# An antibody against a charged, strand-rich face of a Kytococcus protein

How does a binder grip a surface where acids and bases lie among small hydrophobic side chains? Each polar group it covers gives up water and needs a new partner, while the nonpolar patches call for a close fit. This is the problem posed by a putative acetyltransferase from Kytococcus, of which the sequence here may be a single domain.

Target sequence: MSEVTIRSNPETSRYEALLDGEVVGLADYRLAGQTMEITHTETDAGHQGQGIAGQVVRTALDDARSKGLSVIPTCPYVENWISEHPDYQDLLAEKR

Starting antibody Fv: VH: QVQLQESGPGLVAPSQSLSITCTVSGFELEYDAVNWVRQPPGKGLEWLGMIAASGKTFYNSALKSRLSISKDNSKSQVFLKMNSLHTDDTARYYCARSWGSTMEYWGQGTTLTVSS VL: DIVLTQSPASLSASVGETVTITCRASGNVKFLLAWYQQKQGKSPQLLVYYTTRLADGVPSRFSGSGSGTQYSLKINSLQPDDFGSYYCQHTTKLPRTFGGGTKLEIK

Co-folded model of the target and the binder:
Amino acid sequence: MSEVTIRSNPETSRYEALLDGEVVGLADYRLAGQTMEITHTETDAGHQGQGIAGQVVRTALDDARSKGLSVIPTCPYVENWISEHPDYQDLLAEKR
Amino acid sequence: QVQLQESGPGLVAPSQSLSITCTVSGFELEYDAVNWVRQPPGKGLEWLGMIAASGKTFYNSALKSRLSISKDNSKSQVFLKMNSLHTDDTARYYCARSWGSTMEYWGQGTTLTVSS
Amino acid sequence: DIVLTQSPASLSASVGETVTITCRASGNVKFLLAWYQQKQGKSPQLLVYYTTRLADGVPSRFSGSGSGTQYSLKINSLQPDDFGSYYCQHTTKLPRTFGGGTKLEIK
Repeated sequence: MSEVTIRSNPETSRYEALLDGEVVGLADYRLAGQTMEITHTETDAGHQGQGIAGQVVRTALDDARSKGLSVIPTCPYVENWISEHPDYQDLLAEKR
Repeated sequence: QVQLQESGPGLVAPSQSLSITCTVSGFELEYDAVNWVRQPPGKGLEWLGMIAASGKTFYNSALKSRLSISKDNSKSQVFLKMNSLHTDDTARYYCARSWGSTMEYWGQGTTLTVSS
Repeated sequence: DIVLTQSPASLSASVGETVTITCRASGNVKFLLAWYQQKQGKSPQLLVYYTTRLADGVPSRFSGSGSGTQYSLKINSLQPDDFGSYYCQHTTKLPRTFGGGTKLEIK
């Protein structure tokens, strides 16, 4: 019931975590060609420490994989998250 | 470098229609949204609407019946059309790129005067 | 539509003073609130997003705060370059709206 759900909001280029219909967390991204750059994450101050940011990031990365996108984690939180989750490191954009 | 530049007719008579063009460079319209904002002389900012990367449009509820936003991705142009102009539509009109929650890059604006 | 009410509408202050501008929303905007600065004759520029985050190049003497329906922009130690108009904006839902503005003038 009071469970966080994650949705894609392509009109504003972000993934959003929702609790009772209200945004409590997000990840901003920018698409360019076959690459998703994840530029910023934010969690509502009243909801920190509940794993919301990690859930948003996981969902964004899973969605990128399903769409055949590579990822550039310019957000420090996302970069660190990926460094701690080896199964997601294959998404990292190769050097050009 | 991201740049946006508005161009429009400058002076238009009441009851006629307006078309303003926003020409962009430094980014692709397929990936970023563009907003229209106006500012009457000596007054505040009013959001008019947005065209998303997908081409979907969203409008200020009070003006929706008179506004149309479109774009041509290949020409890097966004268009604002407003019908049934009033003298109250006199303002400086801006286009601005948004991405996520913010309008980071703004054009210099173009002034529209609606007068007989 | 969410209506943003700024106060004060205008404010006079001296260089070196600290000022606070407020923005009250007619509905809960959560943390999705931004502040813009507009100097005389110029386009608006982003100062603060997500309530507290400073845009690139914005000095640390600017700070944003708030939650729910009440938000503030604080400017410590005013500089000559800070005089102009300030607008809040929400991005919680569409349509997006701006506050009515606060004009900050040198005393």

Every structure below, and every gain, loss or tie, is a computational estimate and has not been measured. Residues are numbered sequentially along each chain, without an antibody numbering scheme. Each design is made from, and compared with, the parent, meaning the best design up to that point.

## Aromatic side chains of the binding loops

Heavy-chain W99D is predicted to impair binding severely. In the parent, this CDR-H3 tryptophan lies against target Arg30 and Thr39 and hydrogen-bonds to the backbone of Tyr29. With aspartate, the antibody cannot be placed reliably. An acid might seem a natural partner for arginine, but it probably cannot replace the broad surface of an indole.

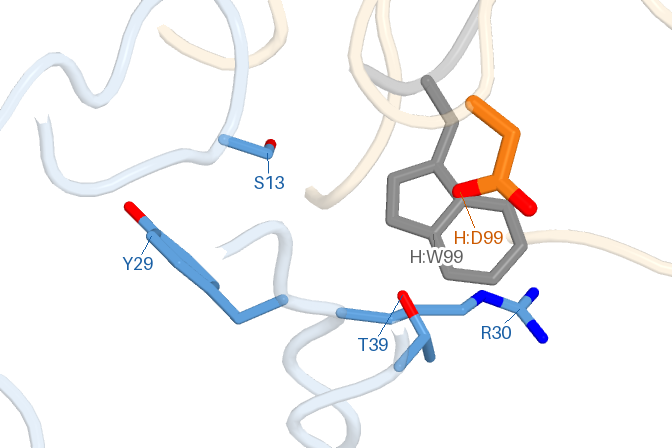
Heavy-chain W99D, laid onto the parent's pose near target Tyr29, Arg30 and Thr39, with the old side chain gray, the new one orange and target residues blue. These views use one predicted model apiece and draw its polar contacts as dashes; the description keeps to bonds found in a majority of the models.

The double swap heavy-chain Y31S + light-chain F31L is strongly disfavored by the calculation. Heavy-chain Tyr31, in CDR-H1, rests on target Leu31 and Ala32 and hydrogen-bonds to the Gly33 backbone. Light-chain Phe31, in CDR-L1, covers target Val24, Leu26, Glu42 and Asp44. With both rings replaced by smaller groups, no dependable pose emerges. Lost packing is a plausible cause, though neither swap can be blamed alone.

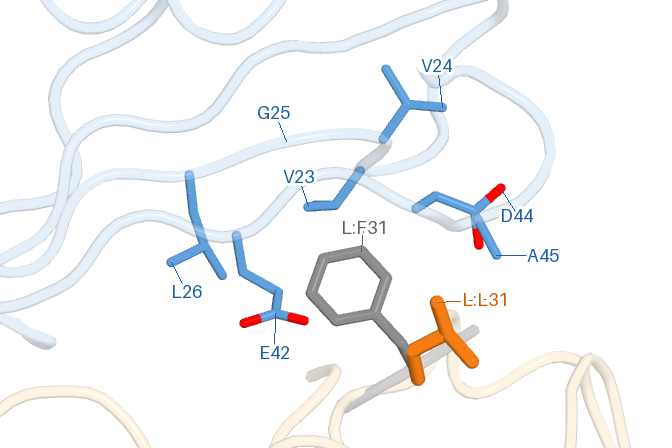
Light-chain F31L, laid onto the parent's pose beside target Val24, Leu26, Glu42 and Asp44.

## The target's arginines and the light-chain contacts

With light-chain T91L, the modelled interaction gets much stronger. This CDR-L3 residue hydrogen-bonds to target Arg14 through its backbone both before and after the swap. The gains appear elsewhere in the light chain: the Thr92 backbone also engages Arg14, Phe31 reaches target Gly25, and Tyr49 meets target His40. Leucine may therefore work indirectly, packing the loop into a better position. This design becomes the parent.

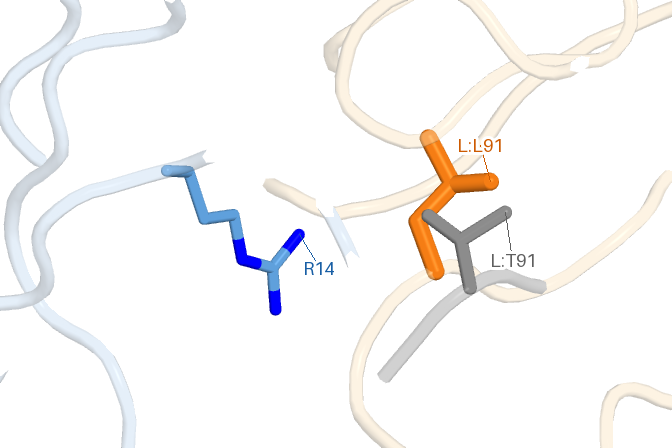
Light-chain T91L beside target Arg14.

Light-chain N28H + R53T is expected to hurt a great deal. Asn28, in CDR-L1, only grazes target Glu22, whereas Arg53, in CDR-L2, lies against target His40 and forms a salt bridge with Glu42. The variant's placement is uncertain. Threonine has neither the charge nor the reach of arginine, but the new histidine could also contribute to the loss.

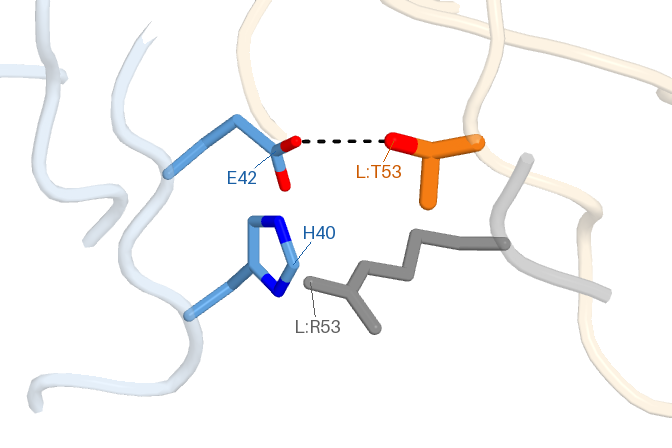
Light-chain R53T near target His40 and Glu42.

Heavy-chain D32Y is predicted to destabilize the complex greatly. The parent's aspartate, in CDR-H1, forms a salt bridge with target Arg30, and the tyrosine variant finds no convincing position on the target. Heavy-chain Arg97 also sits close to Arg30, so removing the acid probably leaves their mutual repulsion uncompensated.

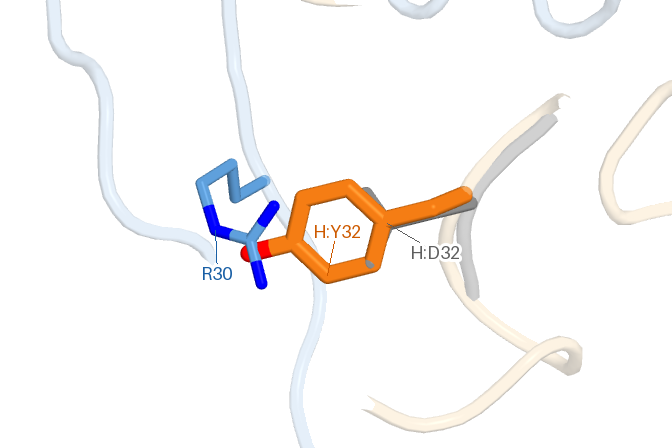
Heavy-chain D32Y, laid onto the parent's pose next to target Arg30.

After light-chain L91N, the modelled interaction gets far weaker. The position keeps its own backbone bond to target Arg14, but that of light-chain Thr92 disappears, and light-chain Arg96 is no longer near Arg14. Separating like charges should cost nothing in itself, so the change more likely signals a shifted loop. Leucine outperforms both threonine and the similarly sized asparagine, which suggests that nonpolar bulk matters here.

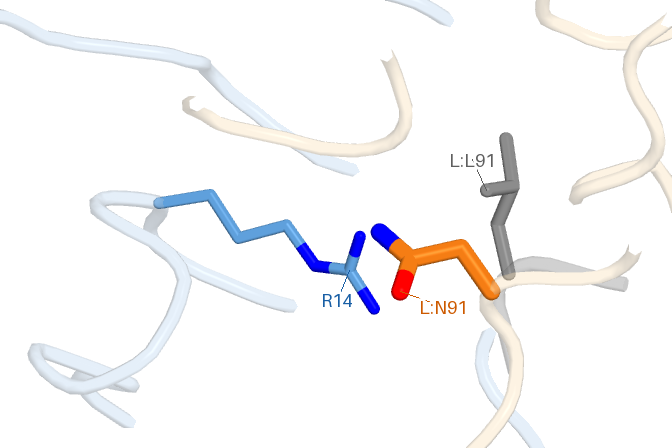
Light-chain L91N beside target Arg14.

## Around target Asp28, His40 and Glu42

The calculation heavily disfavors light-chain Y49E. This framework tyrosine touches target His40 in the parent, and with glutamate the pose becomes unreliable. Besides removing a ring, the swap brings negative charge toward a region that already holds target Asp28 and Glu42, a likely source of repulsion.

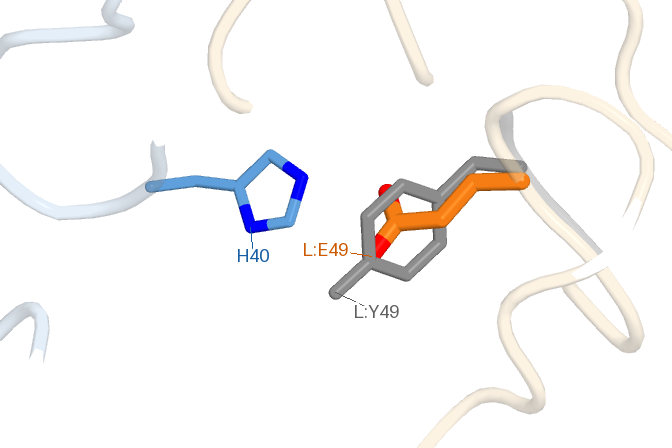
Light-chain Y49E near target His40.

Light-chain F31W is predicted to impair binding by a wide margin. The parent's phenylalanine spreads along the target strand from Val23 to Leu26 and over Glu42 and Asp44. Tryptophan keeps Leu26 and the acids, and even adds a hydrogen bond to Asp44, but loses Val23, Val24 and Gly25. The larger ring apparently fits the strand less well, and the new bond does not make up for it.

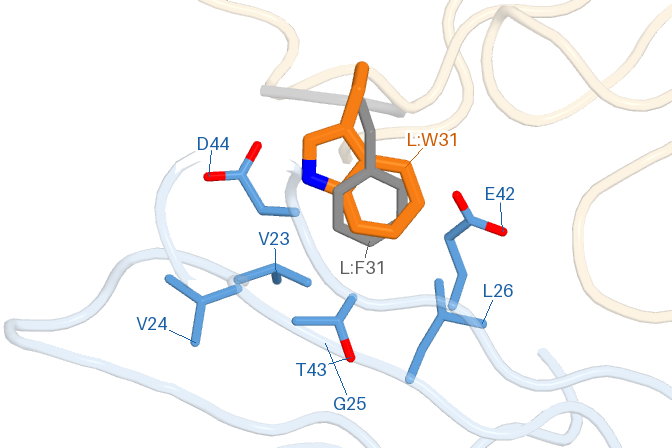
Light-chain F31W against target Val23 through Leu26, Glu42 and Asp44.

Heavy-chain G100H is predicted to improve binding. The CDR-H3 glycine makes only fleeting contact with target Thr12, Ser13 and Asp28. Histidine hydrogen-bonds to Asp28 and lies against both it and His40, while light-chain Tyr49 gives up its own contact with His40. An imidazole seems well suited to this spot, filling space while offering the carboxylate a partner. The swap is carried into the new parent.

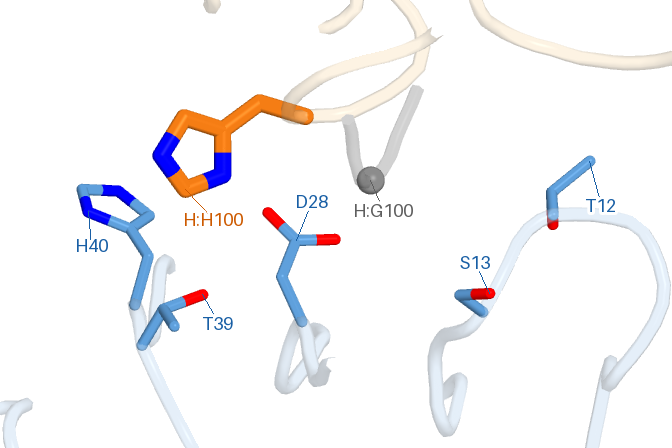
Heavy-chain G100H among target Thr12, Ser13, Asp28 and His40.

Light-chain R53N + T92L leaves predicted binding essentially unchanged. Asn53 replaces the salt bridge to target Glu42 with a hydrogen bond, and Leu92 preserves the backbone bond to target Arg14. Elsewhere, heavy-chain Ser54 hydrogen-bonds to target Glu11, heavy-chain Trp99 touches Thr39, and light-chain Tyr49 returns to His40. A neutral donor thus appears adequate at position 53 in this combination, although the swaps could be offsetting each other. The parent stays as it is.

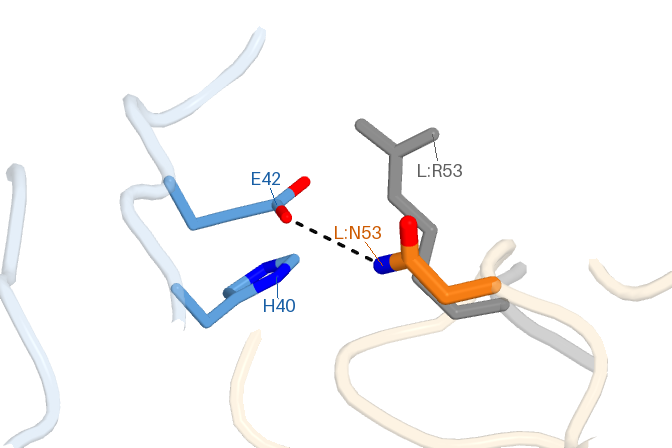
Light-chain R53N near target His40 and Glu42.

## The contact loops of both chains

The pair heavy-chain Y31I + F58H is favored by the calculation. Isoleucine gives up tyrosine's hydrogen bond to the target Gly33 backbone and its contact with Leu31, settling on Arg30 and Ala32. In CDR-H2, histidine keeps phenylalanine's contact with target Glu11 and adds a hydrogen bond to it. Light-chain Phe31 also reaches target Thr43. Both swaps make chemical sense, one supplying compact nonpolar surface and the other a donor for an acid, but the credit cannot be divided. Both pass into the parent.

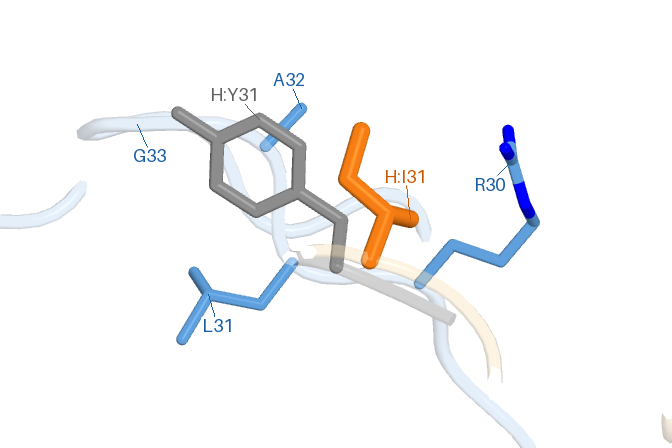
Heavy-chain Y31I beside target Arg30, Leu31, Ala32 and Gly33.

On this parent, light-chain F31W is expected to hurt badly. Tryptophan now touches target Val23 and retains Val24, Leu26, Glu42 and Asp44, but loses Gly25 and Thr43. Its light-chain neighbors also let go, Asn28 of target Glu22 and Lys30 of Asp44. Both tryptophan designs lose Gly25, which suggests that the smaller ring nestles closer to the strand where the target has no side chain.

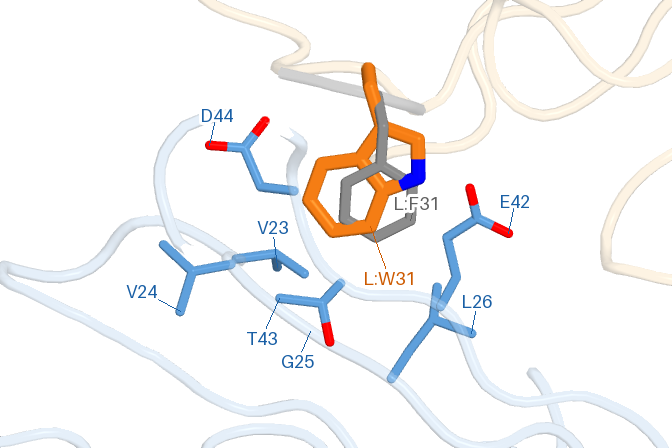
Light-chain F31W against target Val23 through Leu26 and Glu42 through Asp44.

For light-chain T92P, the prediction is a much less stable complex. The parent's threonine binds target Arg14 through its backbone, and the proline variant yields no trustworthy pose. Leucine keeps that bond, so the threonine hydroxyl seems dispensable. Proline, however, restricts the backbone and removes its amide hydrogen, probably disturbing the shape of CDR-L3.

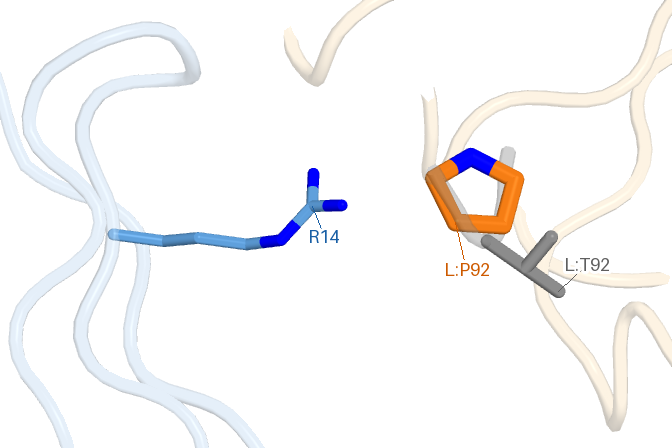
Light-chain T92P near target Arg14.

Heavy-chain I31G + light-chain L94F makes the modelled interaction far weaker. Glycine loses isoleucine's hold on target Arg30 and Ala32 and makes no lasting contact. In CDR-L3, phenylalanine only brushes target Thr12, on which leucine sits. Light-chain Tyr50 gains packing against target Asp28, but light-chain Asn28, Lys30 and Phe31 lose Glu22, Asp44 and Gly25, respectively. Both swapped positions make poorer contact, so either or both may be responsible.

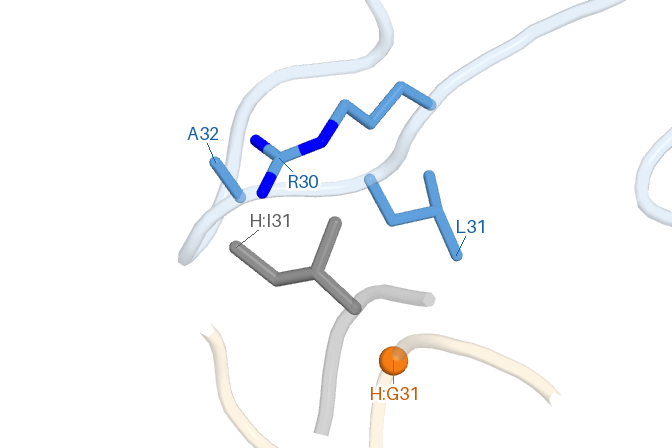
Heavy-chain I31G beside target Arg30, Leu31 and Ala32.

## The heavy chain facing target Arg30 and Arg14

In the current background, heavy-chain D32Y is predicted to impair binding drastically. The swap removes the aspartate that pairs with target Arg30, and once more the antibody cannot be positioned with confidence. The intervening improvements evidently do not make this residue expendable.

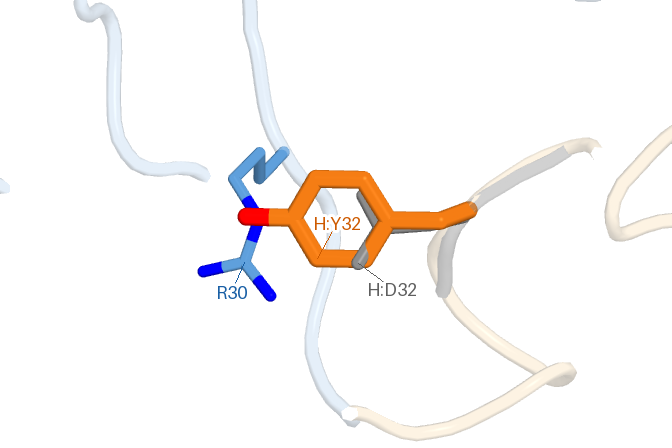
Heavy-chain D32Y, laid onto the parent's pose next to target Arg30.

Heavy-chain W99D + S101H is sharply disfavored by the calculation. In this parent Trp99 has no persistent contact with the target, while Ser101 hydrogen-bonds to target Arg14. The variant has no well-defined pose. Histidine may be too large for the serine's place, and lost target contacts cannot explain any harm from W99D here. Since that swap is also disfavored alone, tryptophan may support CDR-H3, or an acid may be unwelcome near target Asp28.

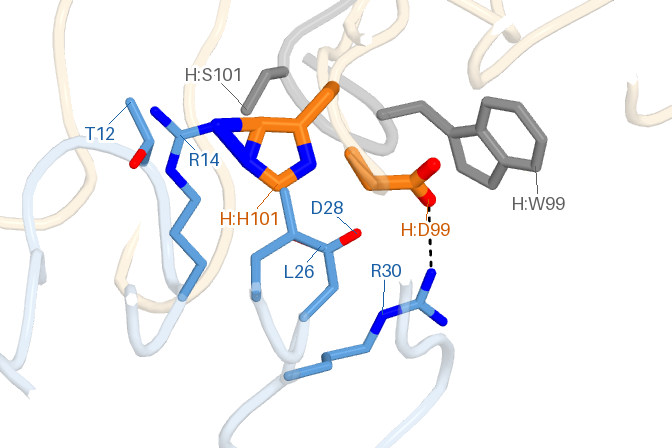
Heavy-chain W99D + S101H near target Arg14, Leu26, Asp28 and Arg30.

## The assembled interface

The best design overall carries heavy-chain Y31I + F58H + G100H and light-chain T91L. It is predicted to bind far better than the starting antibody, and its interface is modelled with confidence.

Its sequence: VH: QVQLQESGPGLVAPSQSLSITCTVSGFELEIDAVNWVRQPPGKGLEWLGMIAASGKTHYNSALKSRLSISKDNSKSQVFLKMNSLHTDDTARYYCARSWHSTMEYWGQGTTLTVSS VL: DIVLTQSPASLSASVGETVTITCRASGNVKFLLAWYQQKQGKSPQLLVYYTTRLADGVPSRFSGSGSGTQYSLKINSLQPDDFGSYYCQHLTKLPRTFGGGTKLEIK

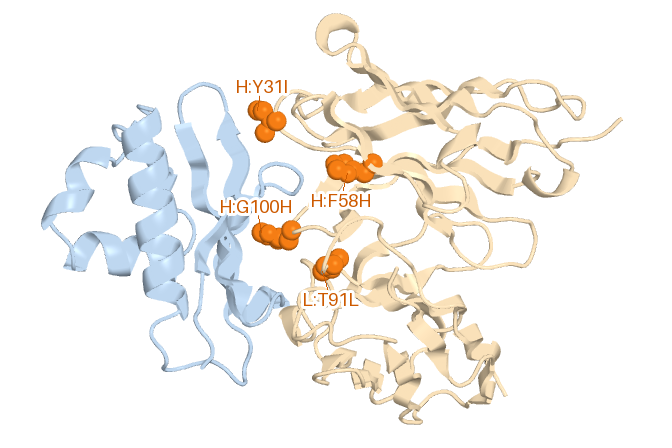
The whole final complex, with the target pale blue, the binder pale orange and side chains that differ from the start as orange spheres.

## What this surface asks of a binder

The predictions favor a specific partner for each exposed charge. Target Arg30 calls for aspartate at heavy-chain 32. Asp28 takes hydrogen bonds from histidine at heavy-chain 100 and light-chain Tyr50, and Glu11 from histidine at heavy-chain 58, a swap tested only together with Y31I. Glu22 pairs with light-chain Lys30, and Glu42 with a donor at light-chain 53, either arginine or possibly asparagine. Arg14 is held by heavy-chain Ser101 and the backbone of light-chain 91 and 92, best with leucine at 91.

For packing, the calculations favor fit over size: phenylalanine at light-chain 31 across the target strand from Val24 to Leu26, and probably a substantial nonpolar side chain at heavy-chain 31 against Ala32. They argue against tryptophan at light-chain 31, asparagine at light-chain 91, proline at light-chain 92, tyrosine at heavy-chain 32, and acids in place of heavy-chain Trp99 or light-chain Tyr49.